Client: A glutamate in a loop of the target, the Bacillaceae iron-binding protein IscA, sits between the antibody Fv's heavy and light chains.

The target sequence is MEITNEAKTVLQTLMAENKVDHVRVAYEGMGCCSPQIGLGLSQPEEKDKVENINDIQVAVDERVVEFVQAVKLDIQDNEEGQQQFVMTGLPENNC

The starting Fv is VH: QVQLVQSGAEVVKPGASVKVSCKASGYSFTIYALHWVRQAPGQGLEWIGSIGPRYGKTNYAQKFQGRATLTVDTSISTAYMELSRLRSDDTAVYYCTRNGFDIVPALHVWGKGTTVTVSS VL: DIVMTQTPLSLSVTPGQPASISCKSSQSLQDSDGNNLLSWYLQKPGQSPQSLIYKASNRESGVPDRFSGSGSGTDFTLKISRVEAEDVGVYYCGQSLKLPRTFGSGTKVEIK

Folding the sequences together gives this model.
Amino acid sequence: MEITNEAKTVLQTLMAENKVDHVRVAYEGMGCCSPQIGLGLSQPEEKDKVENINDIQVAVDERVVEFVQAVKLDIQDNEEGQQQFVMTGLPENNC
Amino acid sequence: QVQLVQSGAEVVKPGASVKVSCKASGYSFTIYALHWVRQAPGQGLEWIGSIGPRYGKTNYAQKFQGRATLTVDTSISTAYMELSRLRSDDTAVYYCTRNGFDIVPALHVWGKGTTVTVSS
Amino acid sequence: DIVMTQTPLSLSVTPGQPASISCKSSQSLQDSDGNNLLSWYLQKPGQSPQSLIYKASNRESGVPDRFSGSGSGTDFTLKISRVEAEDVGVYYCGQSLKLPRTFGSGTKVEIK
């Protein structure tokens, strides 16, 4: 998993504002052929794999570890001008 | 403490313009889009538009295109909504509001509203 | 524009009894990830709206678990399992799938 410098800057700001020191990559249930994966500002859970990635402490739910290996976390503005994280390199949902 | 503090009530005549301010505090101003929503007396909620503070990108509901102008001053974390050629049916409470972060597309933080009364 | 239709327009509820509010959209609110971009708001008397539910079923932080959202596509429901005096106000559904953002007309909830 990679985190761009642009995403790192926004993550560090949000972590400071929310008084958290970890980012969590969460299992959000099963999609068609692969898990649904979410990003949150929360503490690690008991079985999480914790890594430091581009100076960010990342806790990955054990159920999604294999699915995020090639994931790149970046940041972009959406249609409304809202900054939004983008994960590229997720497995395609081919069923 | 995330807050959106709006300017005070306005009484204006038909045909005039009004400019409402919305000062943000307690969060990084450029991360979140700001939205403007109005509510006429006894009526529901009506979206006016949005502005992205980083690049000044604006979106307007068609009803307000050409009459509403949304701007920001990032140096003071303040957004502005200007509405021109006011009519009596523009009398409403005008809210600035902000999304929740990333996965929360709801309008999570609301100003207290600015009452604009258009009276002849 | 996506039209949002709420029913009923008002409810009068005995304290402690359930309430149910329907919201129907003129087109599916489901995005490409399968999320339903429907939110519920409460506006208490004399106050700004407050967000209760996002993505059809997720409670905002601090919202009591007596509030629950359900539904998908075009048909959504907000339920209050036991109405309390502090739940009085006007409830709105709103969509964030397409610009312009649009809202239902509101449902006024009162205690009888």
């Amino acid at each position: 998993m990679e985190i761009t410098n642009e995403a790192k800057t926004v993550l560090q700001t949000l972590m400071a504002e929310n008084k958290v020191d970890h980012v969590r990559v969460a299992y959000e249930g099963m999609g068609c052929c692969s898990p649904q994966i979410g990003l949150g500002l929360s503490q690690p859970e008991e079985k999480d794999k914790v890594e430091n990635i581009n100076d960010i402490q990342v806790a990955v739910d054990e159920r999604v570890v294999e699915f995020v290996q090639a994931v790149k976390l970046d940041i972009q503005d959406n249609e409304e001008g809202q900054q939004q994280f983008v994960m590229t390199g997720l497995p395609e949902n081919n069923c | 403490q995330v807050q959106l503090v709006q300017s005070g009530a306005e009484v204006v005549k038909p045909g005039a313009s009004v400019k409402v301010s919305c000062k943000a505090s307690g969060y990084s101003f450029t991360i979140y889009a700001l939205h403007w929503v109005r509510q006429a007396p006894g009526q529901g909620l009506e979206w006016i538009g949005s502005i992205g503070p980083r690049y000044g990108k604006t979106n307007y509901a068609q009803k307000f295109q050409g009459r509403a102008t949304l701007t920001v001053d990032t140096s003071i974390s303040t957004a502005y909504m200007e509405l021109s050629r006011l009519r009596s049916d523009d009398t409403a409470v005008y809210y600035c509001t902000r999304n929740g972060f990333d996965i929360v597309p709801a309008l999570h933080v609301w100003g207290k509203g600015t009452t604009v009364t258009v009276s002849s | 524009d996506i039209v949002m239709t709420q029913t009923p327009l008002s409810l009068s509820v005995t304290p402690g009894q359930p309430a149910s509010i329907s919201c129907k959209s003129s087109q599916s609110l489901q995005d490409s990830d399968g999320n339903n971009l429907l939110s519920w708001y409460l506006q208490k008397p004399g106050q700004s709206p407050q967000s209760l539910i996002y993505k059809a079923s997720n409670r905002e932080s601090g919202v009591p678990d007596r509030f629950s959202g359900s539904g998908s596509g075009t048909d959504f429901t907000l339920k209050i399992s036991r109405v309390e005096a502090e739940d009085v106000g006007v409830y709105y559904c709103g969509q964030s799938l397409k610009l312009p953002r649009t809202f239902g007309s509101g449902t006024k909830v009162e205690i009888k």

Consultant: That is E80. Numbering is sequential along each chain; residues labelled heavy or light are the binder's, and the rest are the target's. All structures and binding effects here are computed, not measured.

Client: The first trial pairs heavy T30H and heavy A33T, in CDR-H1. The threonine grazes Q83; the alanine nestles against E80, G81 and Q82. Can these mutations be regarded as beneficial?

Consultant: No, they are predicted to be detrimental. Heavy T33 adds hydrogen bonds to the target backbone, but heavy I31 trades its backbone bond with Q83 for one to Q82. Extra bulk may displace the loop.

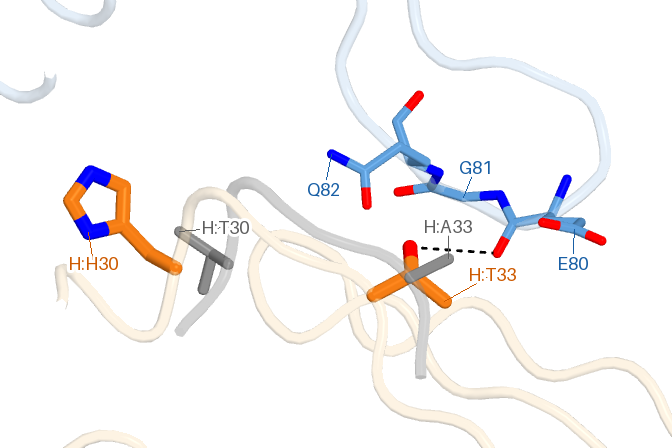
Heavy A33T and T30H near E80, G81 and Q82, with old side chains gray, new ones orange and target residues blue. These views use one predicted model apiece and draw its polar contacts as dashes; the text goes by what most predictions agree on, which may be fewer bonds.

Client: Heavy I103 in CDR-H3 brushes L39, and light D33 in CDR-L1 brushes Q36. Would heavy I103L with light D33I be considered affinity-maturing?

Consultant: Yes, predicted affinity matures, making this the running best. Both contacts stay faint, while heavy S28 gains a side-chain hydrogen bond to E17. The local contacts don't explain the improvement.

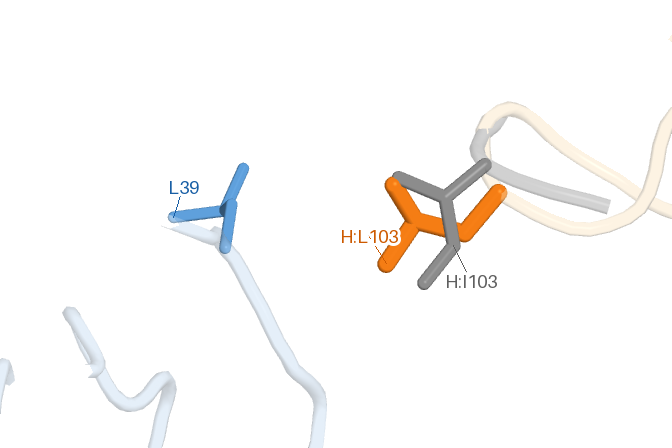
Heavy I103L beside L39.

Client: Heavy R54 in CDR-H2 forms a salt bridge with D77 and leans on Q83; light R101 in CDR-L3 bridges to E80. Is heavy R54L with light R101K a gain-of-affinity change?

Consultant: No, it sharply reduces predicted affinity. The lysine keeps its bridge, but the leucine only grazes Q83. Leaving D77 without its positive partner is the likelier cost.

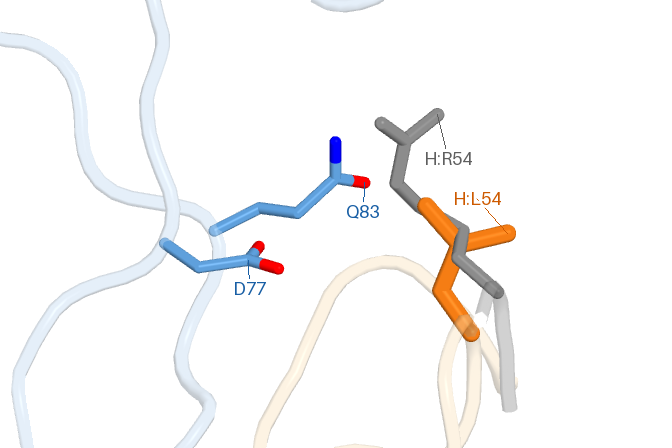
Heavy R54L with D77 and Q83.

Client: Heavy G100 skims Q82, and light N35 in CDR-L1 has no steady contact. Does the variant with heavy G100T and light N35Y retain less affinity than the running best?

Consultant: No, it is predicted to hold more, and becomes the running best. Heavy T100 still only skims Q82, but light Y35 rests against Q36 and hydrogen-bonds to the I37 backbone. Heavy G52 gains a backbone bond with E80. The tyrosine's reach plausibly helps, though neither mutation is tested alone.

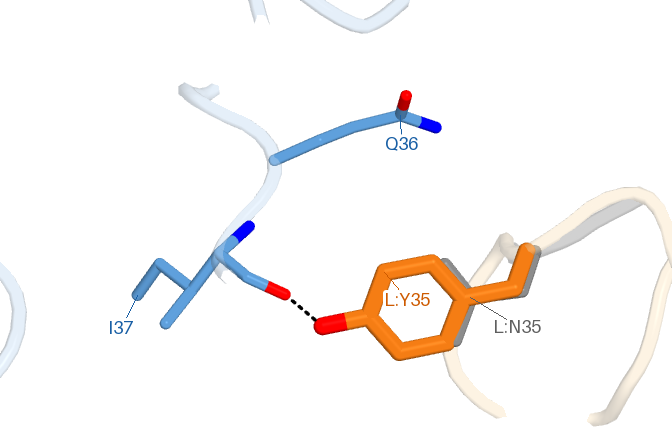
Light N35Y with Q36 and I37, the old binder laid onto the new pose.

Client: Heavy A33 lies against E80 and bonds to Q82 through its backbone; light N58 in CDR-L2 hydrogen-bonds to E28. Describe the change resulting from heavy A33Q with light N58K.

Consultant: Predicted affinity falls steeply. The lysine gains a salt bridge with E28, and the glutamine bonds to the E80 backbone, but the backbone bond to Q82 goes and heavy H35 loses E80. As with threonine, heavy position 33 seems short of room.

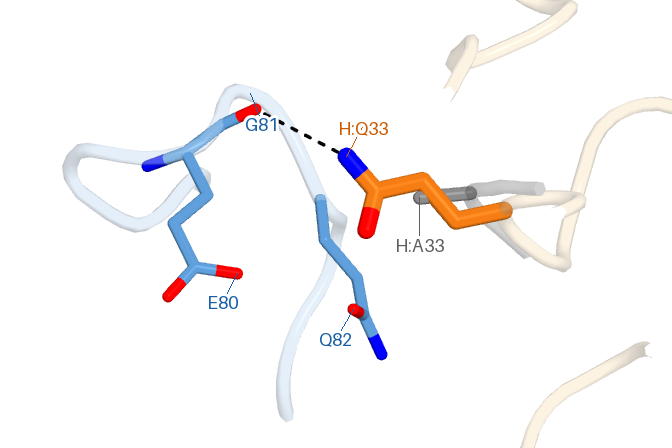
Heavy A33Q beside E80, G81 and Q82.

Client: Heavy F101 contacts L14, L39, G40, L41 and F85, while light Y35 holds Q36 and I37. If the variant with heavy F101A and light Y35I were made, would it lose grip?

Consultant: Yes, its grip is expected to loosen. The alanine merely brushes L14 and Q82, and the isoleucine finds no steady partner. Removing both rings probably sacrifices hydrophobic burial and a hydrogen bond.

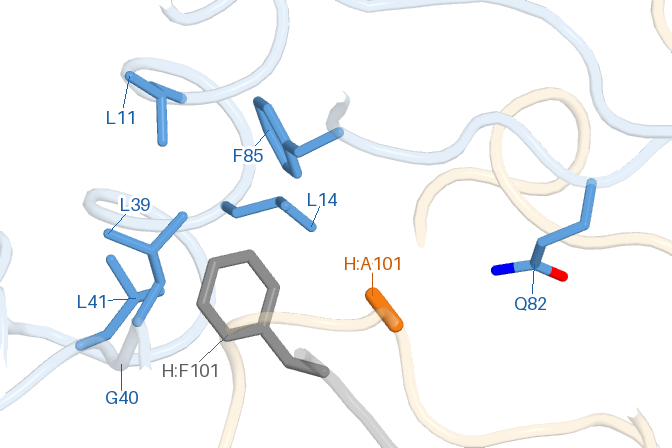
Heavy F101A amid L14, L39, L41 and F85.

Client: Heavy K57 in CDR-H2 bonds to the E79 backbone, and heavy N99 in CDR-H3 to E80 and Q82. Can heavy K57G with heavy N99K be regarded as beneficial?

Consultant: No, the pair is predicted to be highly detrimental. The glycine lets go of E79, and heavy K99 touches Q82 without either hydrogen bond. Heavy H35 and G52 also lose their bonds to E80, suggesting that a positive charge cannot replace well-placed hydrogen bonds here.

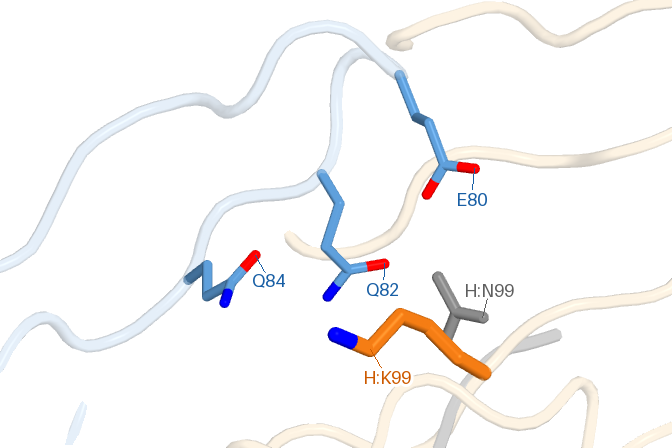
Heavy N99K near E80, Q82 and Q84.

Client: Heavy I51 in CDR-H2 grazes E80, and heavy F101 covers its hydrophobic patch. Would heavy I51Q with heavy F101L mature affinity?

Consultant: No, predicted affinity erodes. The glutamine stays marginal. The leucine keeps L14 and F85 and meets Q82, but loses L39, G40 and L41, so it seems too small to span the patch.

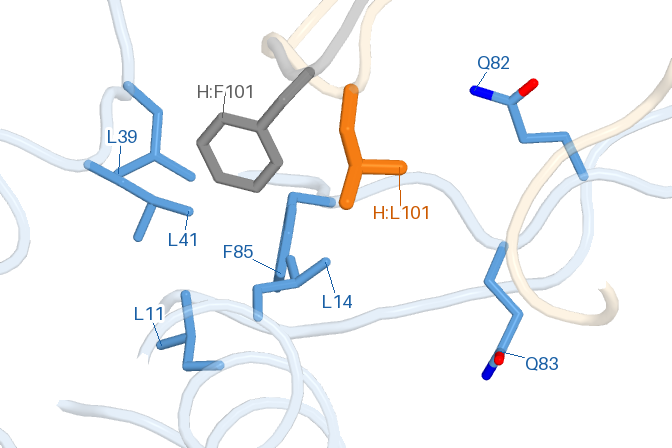
Heavy F101L among L14, L39, L41 and F85.

Client: Heavy G52 shares a backbone bond with E80, and heavy L103 now sits against L39, F85 and M87. Is heavy G52R with heavy L103F a gain-of-affinity change?

Consultant: No, predicted affinity is far lower. The complex cannot be modelled with confidence, so the new contacts are unknown. Crowding at either position is only a guess.

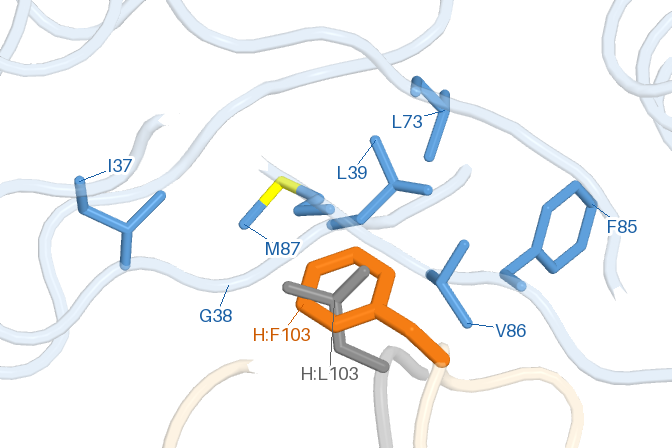
Heavy L103F with L39, F85 and M87.

Client: Heavy I31 touches V10 and L14 on the target helix, and heavy L103 touches L39, F85 and M87. Does the variant with heavy I31Y and heavy L103Y retain less affinity?

Consultant: Yes, it is predicted to retain much less. Heavy Y31 bonds to T13 but leaves L14. Heavy Y103 abandons all three hydrophobic partners and lies against Q84. These bulky, partly polar rings probably fit less well than aliphatic side chains.

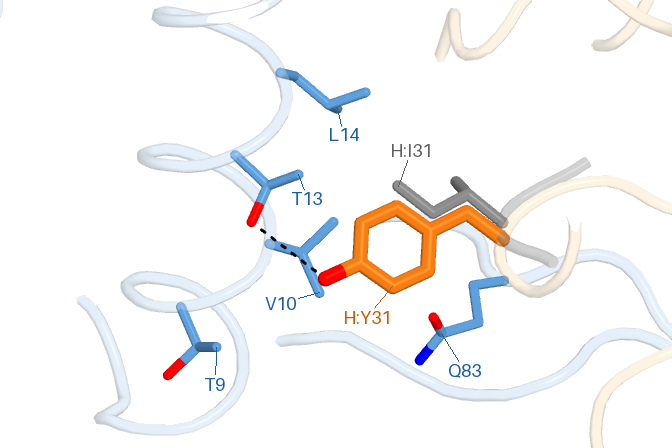
Heavy I31Y beside V10, T13, L14 and Q83.

Client: Heavy S28 in CDR-H1 bonds to E17 through backbone and side chain, and light Y35 bonds to I37. Describe the effect of heavy S28L with light Y35R.

Consultant: Predicted affinity drops a long way. The leucine meets T13 instead of E17, and the arginine makes no lasting contact. Losing polar anchors on both chains probably accounts for it.

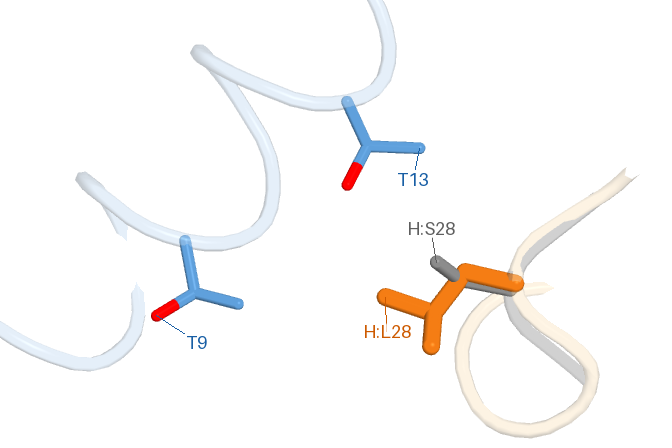
Heavy S28L near T9 and T13, the old binder laid onto the new pose.

Client: Heavy I31 has its helix contacts and a backbone bond with Q83; heavy V104 in CDR-H3 skims Q84. Would a variant with heavy I31F and heavy V104I lose grip?

Consultant: Yes, its modelled grip loosens. Heavy I104 remains peripheral. The phenylalanine keeps V10 and L14, but the Q83 bond disappears, as does the bridge from heavy R54 to D77. The larger ring may shift the fit.

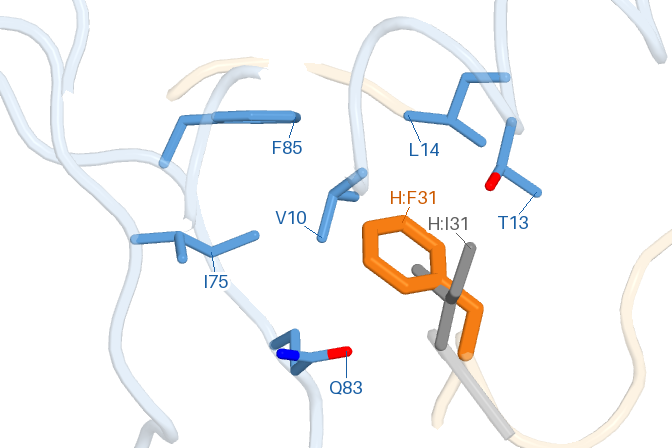
Heavy I31F with V10, L14 and Q83.

Client: Heavy Y27 brushes E17, and heavy F101 spans L14 to F85 across the patch. Can heavy Y27R with heavy F101S be regarded as beneficial?

Consultant: No, the prediction is that it is detrimental. The arginine bonds to E17 through its backbone, while the serine only grazes L14, N18 and L41. A small polar group probably leaves the patch poorly covered.

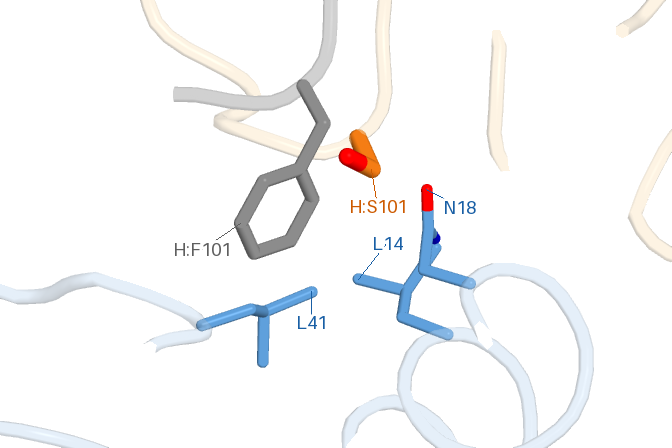
Heavy F101S near L14, N18 and L41, the old binder laid onto the new pose.

Client: Heavy N99 bonds to E80 and Q82, and heavy F101 fills the patch. Would heavy N99E with heavy F101I be affinity-maturing?

Consultant: No, computed affinity erodes. The glutamate keeps the Q82 bond but puts negative charge beside E80, and the isoleucine contacts only Q82 and F85. Repulsion and lost burial may both contribute.

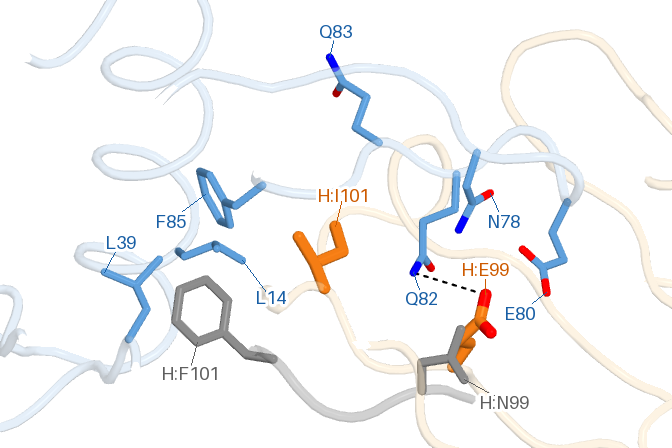
Heavy F101I and N99E with L14, E80, Q82 and F85.

Client: Heavy S28 hydrogen-bonds to E17, and light N58 to E28. Is heavy S28T with light N58I a gain-of-affinity change?

Consultant: Yes, predicted affinity improves, giving a new running best. The threonine preserves both bonds to E17, while the isoleucine replaces a hydrogen bond with close contact against E28. Added nonpolar contact may help, though the credit cannot be divided.

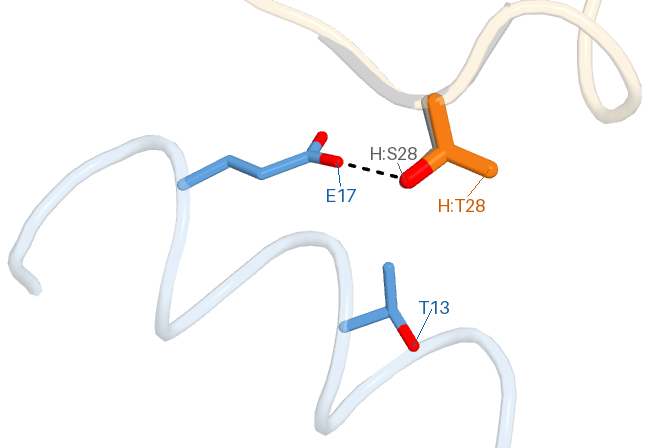
Heavy S28T beside T13 and E17.

Client: Which design is best overall?

Consultant: That one, carrying heavy S28T, G100T and I103L with light D33I, N35Y and N58I. It is predicted to bind far better than the start, with a confidently modelled interface.

Its sequence is VH: QVQLVQSGAEVVKPGASVKVSCKASGYTFTIYALHWVRQAPGQGLEWIGSIGPRYGKTNYAQKFQGRATLTVDTSISTAYMELSRLRSDDTAVYYCTRNTFDLVPALHVWGKGTTVTVSS VL: DIVMTQTPLSLSVTPGQPASISCKSSQSLQDSIGYNLLSWYLQKPGQSPQSLIYKASIRESGVPDRFSGSGSGTDFTLKISRVEAEDVGVYYCGQSLKLPRTFGSGTKVEIK

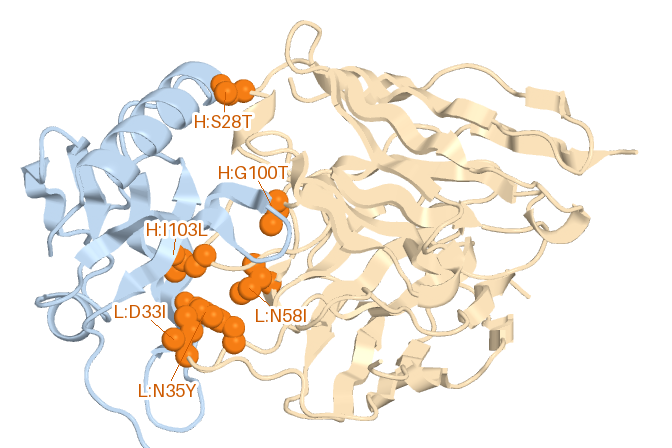
The final complex, with the target pale blue, the binder pale orange and side chains that differ from the start as orange spheres.

Client: What does this target want from a binder?

Consultant: Mutations come in pairs, so single-position preferences are inferences. Around the acidic loop, the predictions favor hydrogen bonds to E80 from heavy H35 and N99, small residues at heavy 33 and 52, and heavy K57 reaching E79. Positive charges at heavy 54 and light 101 pair with D77 and E80.

On the hydrophobic surface, they favor phenylalanine at heavy 101, leucine at heavy 103 and isoleucine at heavy 31. At the edges, they favor a small hydroxyl side chain at heavy 28 for E17, tyrosine at light 35 for I37, and isoleucine at light 58 against E28.

They disfavor shrinking heavy 101, enlarging heavy 33 or 52, placing rings at heavy 31 or 103, and putting either charge at heavy 99.